The target was an anti-sigma-factor antagonist from Desulfonatronovibrionaceae, or possibly one domain of it.

Target sequence: MQGEENQLVLKIDQNIVSANAKEIKEKLKESIPQESGTLVVDLGQVDQVDSIGVGVLIATFNSLKKEGKGFKLVNVDDNLYNLFQVMRLNKHFEIEGKN

Its site comprised the strand from Q7 to K11, the helix bearing K27 and E30, and the adjoining loops. The binder was a 121-residue nanobody, numbered here sequentially rather than by an antibody scheme.

Starting sequence: DVQLVESGGGLVQAGGSLRLSCAASGFTFSSYYTYWGRQAPGKGREWVSGINPGGYLTAYASSVKGRFTISRDNAKNTLYLQMNNLKPEDTALYYCARSLRMRLRSTDGYWGQGTQVTVSS

Predicted structure:
Amino acid sequence: MQGEENQLVLKIDQNIVSANAKEIKEKLKESIPQESGTLVVDLGQVDQVDSIGVGVLIATFNSLKKEGKGFKLVNVDDNLYNLFQVMRLNKHFEIEGKN
Amino acid sequence: DVQLVESGGGLVQAGGSLRLSCAASGFTFSSYYTYWGRQAPGKGREWVSGINPGGYLTAYASSVKGRFTISRDNAKNTLYLQMNNLKPEDTALYYCARSLRMRLRSTDGYWGQGTQVTVSS
């Protein structure tokens, strides 16, 4: 985790679903660090992520990975945490539940 | 005239809290990335935290992560820094700045005069 010194925190204030995927994708693109670093996505206000929303998160991770930058989800509620584990997203990037 | 005026500094015991404010005037505050930086006696300037114009993208130096929270109120043209669990090493002159883009390791753009924070052990 070479980027833990410099972290950007993006707070998402809506569910990540097909209806708003374009807006969320644009916010994620703005949040890619121009320098080395980690993007931390705060999902504390997010209750639902559909298959399109998962795709947006994976695409963001892949973009960051290509540039050697970190990606992390935080404040994930229990239902989303379980969903992400079933989909094996935790094998690719760090996911932290609400604490 | 572009102005950034910091306030809210003072003397506080370790473990205490302070809330800094930065009042902006003379430019379109809502169009700029804004930052807090600090300079301790005898040391160089240290970038502390930044926030995008919309207020939903924030960044923190590792030394303050989890203790400091940056925020902004575009209707009041004001940038804030909530500082909790203060430590003696947080003692510094704190200043705000603006920039056209997000920076993680340096601040550029226009600077305020600063407000002194002193944390006693």

All structures and binding changes described here were computational predictions, not observations. Each mutant was made from the best design so far, called the reference, and compared with it.

At the start, binder residues Y56, T58 and Y60 formed backbone hydrogen bonds with target K11, V9 and Q7, pairing CDR2 and the following framework with the strand. Binder Y33, N52 and Y56 also hydrogen-bonded to target E30.

The A59Q mutant was expected to bind more weakly than the starting design. Alanine in this CDR2 position had rested against target L8, whereas glutamine left the binder without a reliable pose. A longer, polar side chain may have fitted poorly beside the paired strands.

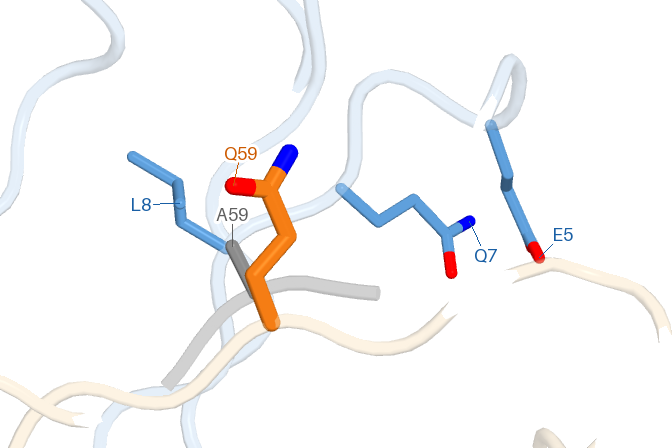
A59Q beside target E5, Q7 and L8, with the old side chain gray, the new one orange and target residues blue. Here and below, any dashes link polar atoms that lie close in one sampled model; the discussion ignores those that don't recur across predictions.

L57Y+R103S lowered predicted affinity. Binder L57 had nestled among target L8, L10, E30 and S31, while R103 in CDR3 had no stable partner. The mutant could not be placed with confidence. Crowding by the tyrosine ring was plausible, although the swaps were not separated.

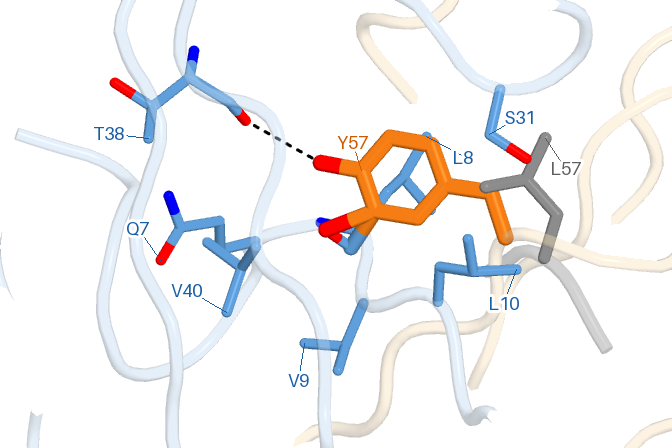
L57Y with nearby target residues, including L8, L10 and S31.

The A59V mutant was predicted to bind less strongly. No dependable pose emerged to show whether valine kept alanine's contact with target L8. Since valine is nonpolar, this result and the glutamine one together suggested a limit on size.

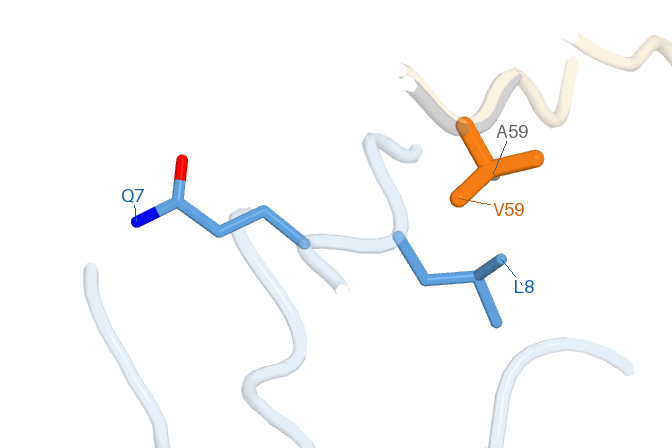
A59V next to target Q7 and L8.

Weaker binding was expected of Y56W+R103D. Binder Y56 had lain against target L10, K27 and E30, and the mutant's placement was uncertain. Tryptophan is bulkier and lacks tyrosine's hydroxyl, but the charge reversal in CDR3, near an acidic site, could also have mattered.

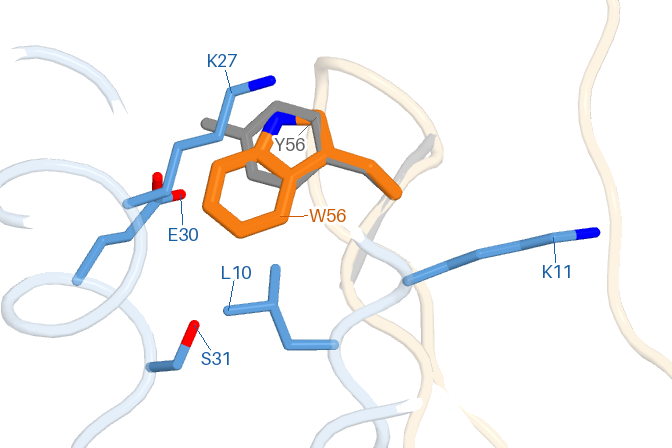
Y56W overlaid on the reference pose, with target L10, K11, K27 and E30.

Y56L+T58M raised predicted affinity and became the reference. Binder L56 gave up tyrosine's contacts with target L10, K27 and E30 and leaned on K11 and D13 instead. Binder M58 added packing against target V9 and K11, and both positions kept their backbone bonds. Methionine's flexible chain seemed suited to covering valine and the hydrocarbon stem of lysine, though either swap could have supplied the gain.

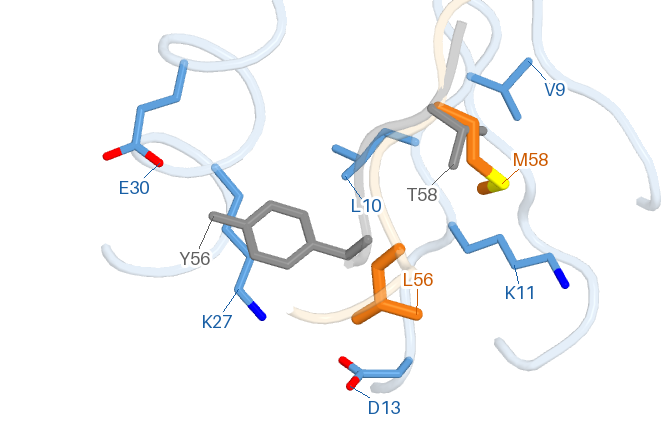
Y56L+T58M among target V9, L10, K11, D13, K27 and E30.

The L57Y mutant was computed to bind far less strongly than this new reference. Leucine had fitted against target L8, L10 and S31, and tyrosine gave no trustworthy pose. This time the swap stood alone, supporting the idea that the space between strand and helix could not take a large ring.

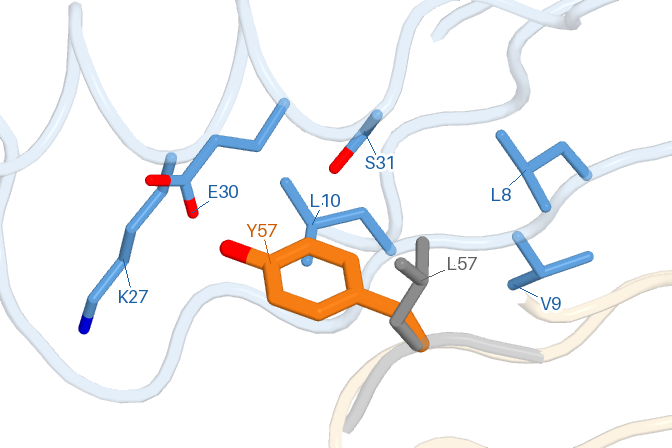
L57Y overlaid on the reference pose, near target L8, L10, E30 and S31.

A59K was expected to weaken binding greatly. Alanine only grazed target Q7 and L8 in the reference, yet with lysine the binder had no well-defined position. Light contact evidently did not imply room for a long, charged side chain.

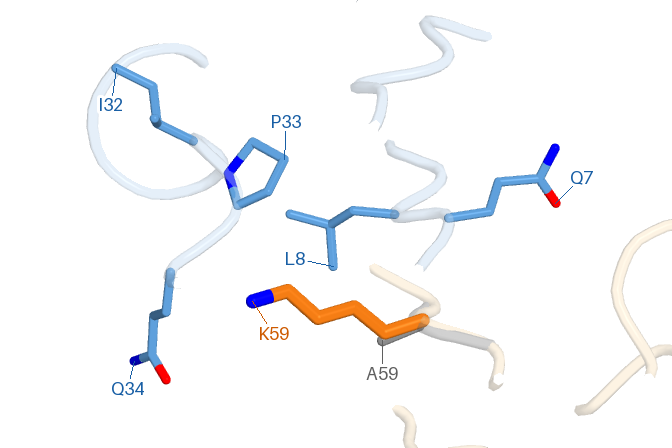
A59K superimposed on the reference pose, with target Q7, L8 and I32 to Q34.

L56F+M58T reduced modelled affinity. Binder F56 packed against target L10 and K27 in place of K11 and D13, while T58 kept its backbone bond but lost methionine's packing. The pose shifted, and binder Y60 lost both its backbone bond to target Q7 and its contact with V9. Binder K65 exchanged packing against Q7 for a hydrogen bond. A looser hold on the strand may have explained the loss.

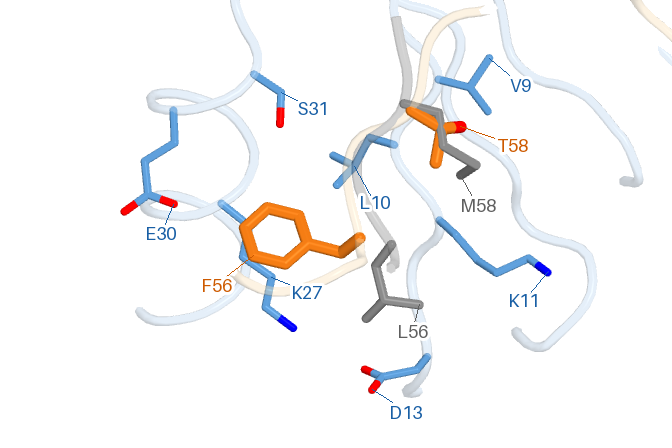
L56F+M58T with target residues including V9, L10, K11, D13 and K27.

The A59R+R105F mutant was predicted to bind much less strongly. It replaced the small alanine beside target Q7 and L8, removed a salt bridge from binder R105 in CDR3 to target E35, and yielded no reliable complex. The result matched the other enlargements at position 59, without isolating arginine as the cause.

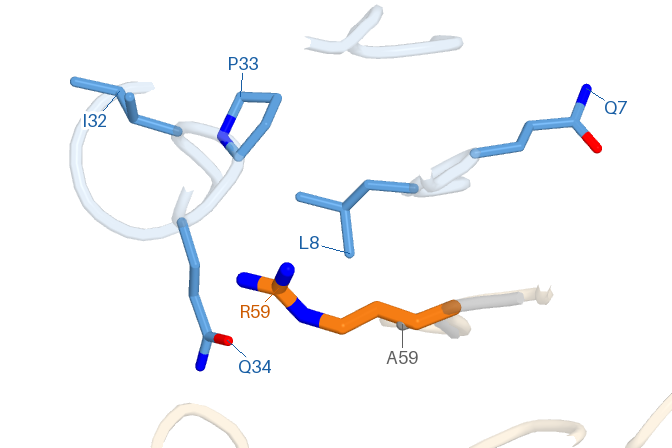
A59R near target Q7, L8, I32, P33 and Q34.

L57I+R105T was expected to bind more weakly than the reference. Binder I57 still touched target L8 and L10 but no longer S31, and T105 had nothing to replace the bridge to target E35. Isoleucine branches closer to the backbone and may have filled the space less well, but either loss could have counted.

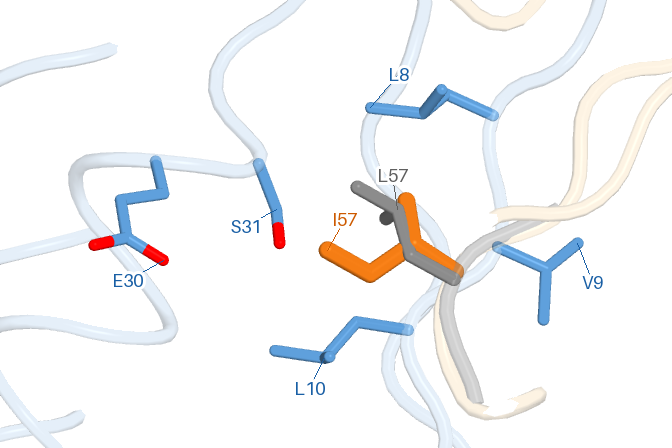
L57I among target L8, V9, L10, E30 and S31.

L56I sharply lowered predicted affinity. Leucine had packed against target K11 and D13, while its isomer gave no convincing pose. Branching next to the backbone may have disturbed the main-chain bond to K11, though no contacts were available to confirm this.

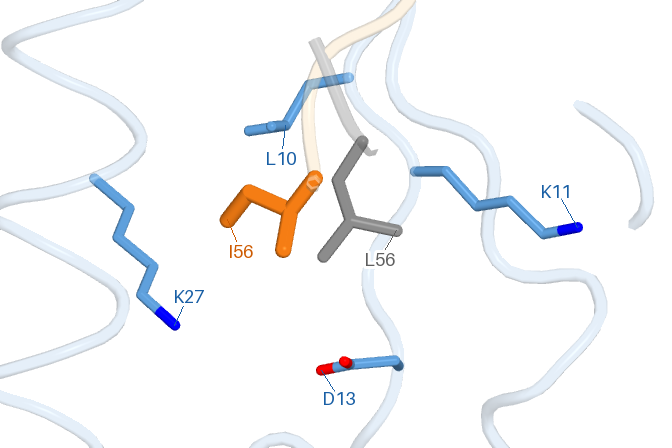
L56I beside target L10, K11, D13 and K27.

The M102W+R105T mutant was computed to bind about as strongly as the reference and was not kept. Neither methionine nor tryptophan at CDR3 position 102 engaged the target steadily, and T105 again lacked the bridge to target E35. That bridge therefore looked dispensable, which cast suspicion on I57 in the earlier L57I+R105T pair.

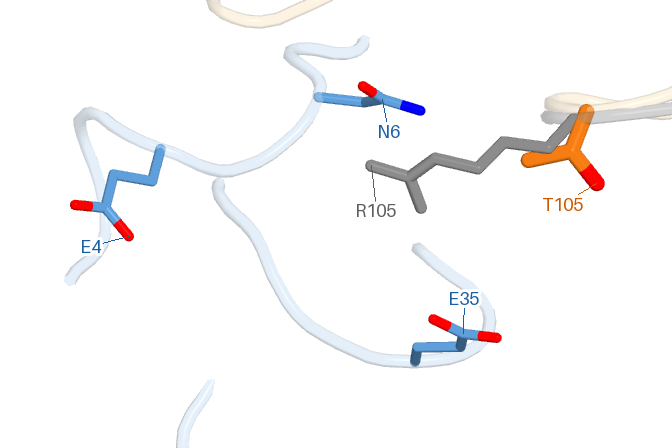
R105T with target E4, N6 and E35.

L57K+L104Q greatly reduced predicted affinity. Binder L57 had rested on target L8, L10 and S31, while L104 in CDR3 had no lasting contact in the reference. The mutant could not be positioned reliably. A charged lysine would probably have sat poorly against the two target leucines, though a contribution from L104Q could not be excluded.

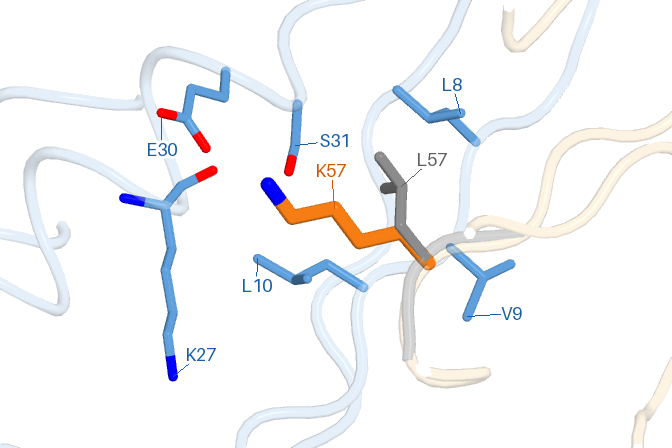
L57K overlaid on the reference pose, with target L8, V9, L10, K27, E30 and S31.

Tighter binding was expected of R103Y+R105K, which became the reference. Binder R103 had only brushed target Q34, whereas Y103 packed against target N6. Binder K105 did not keep the bridge to target E35, and binder S62 lost its contact with target E4. An aromatic ring lying against the loop may have outweighed those losses, but neither swap was tested alone.

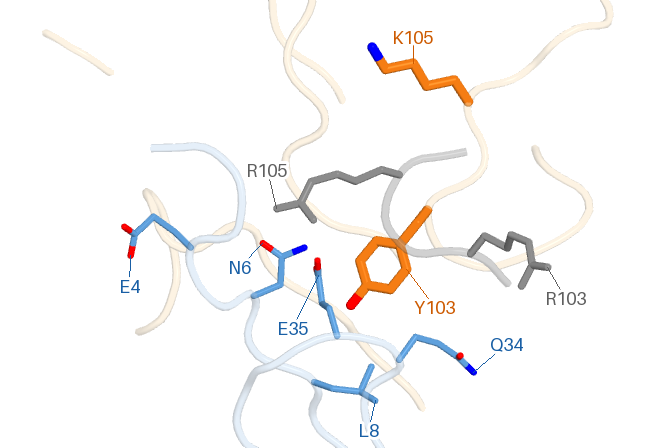
R103Y+R105K with target E4, N6, L8, Q34 and E35.

L56Y increased predicted affinity and was carried forward. The restored tyrosine traded packing against target K11 and D13 for L10 and K27, kept the backbone bond to K11, and hydrogen-bonded to E30. As the pose shifted, binder N52 and L57 also regained contact with E30, and binder Y103 settled against target Q34. Tyrosine appeared to tie strand and helix together. This hinted that M58 had driven the earlier Y56L+T58M gain, although CDR3 had changed in between.

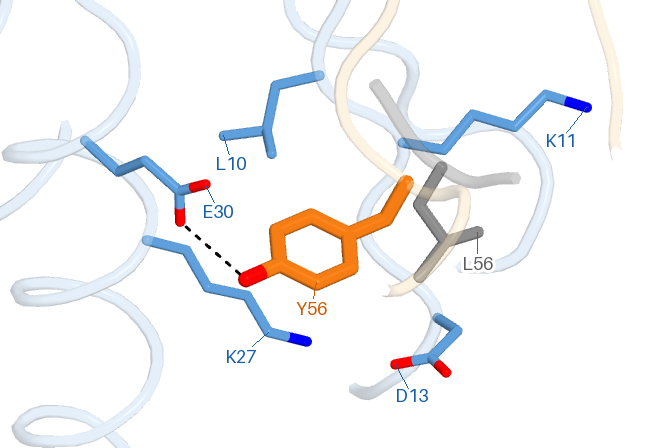
L56Y among target L10, K11, D13, K27 and E30.

The L57G mutant was predicted to bind far less strongly. Glycine removed the side chain that had touched target L8, L10, E30 and S31, and no credible pose remained. It probably left a hollow in the interface and made the paired backbone more flexible.

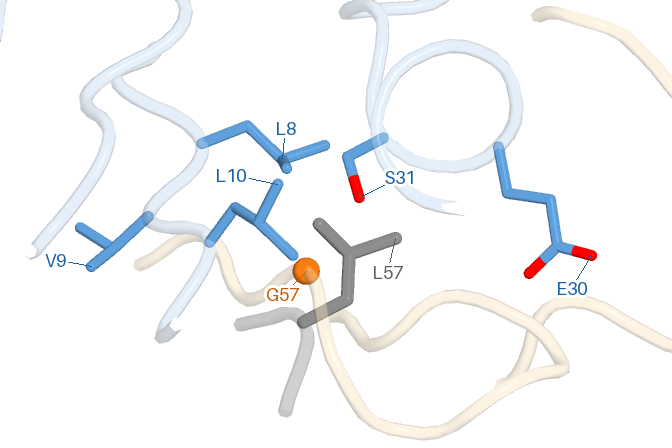
L57G beside target L8, V9, L10, E30 and S31.

The best design overall was therefore the L56Y mutant, which differed from the start by T58M+R103Y+R105K. It was predicted to bind far better than the starting nanobody, with a confidently modelled interface.

Final sequence: DVQLVESGGGLVQAGGSLRLSCAASGFTFSSYYTYWGRQAPGKGREWVSGINPGGYLMAYASSVKGRFTISRDNAKNTLYLQMNNLKPEDTALYYCARSLRMYLKSTDGYWGQGTQVTVSS

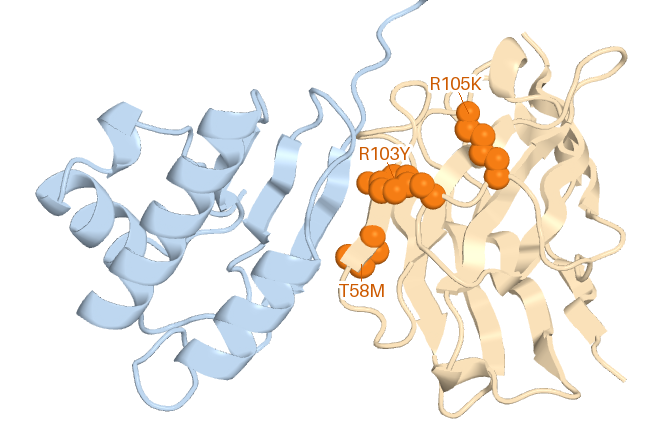
The final complex, with the target pale blue, the binder pale orange and the side chains changed by T58M+R103Y+R105K as orange spheres.

The predictions favored a binder that paired its backbone with the target strand through positions 56, 58 and 60, while Y33, N52 and Y56 hydrogen-bonded to target E30. At binder position 56 they preferred tyrosine, with a ring for target L10 and K27 and a hydroxyl for E30. Position 57 did best with leucine between strand and helix, and position 59 with a small alanine. Methionine at 58, covering target V9 and K11, and tyrosine at 103, against a target loop, both belonged to improving pairs, so their individual value remained an inference. A salt bridge from position 105 appeared unnecessary.

The predictions disfavored every enlargement tried at binder position 59, isoleucine at 56, and tyrosine or glycine at 57. Tryptophan or phenylalanine at 56 and isoleucine or lysine at 57 also fared poorly, though each was tried only alongside a second swap.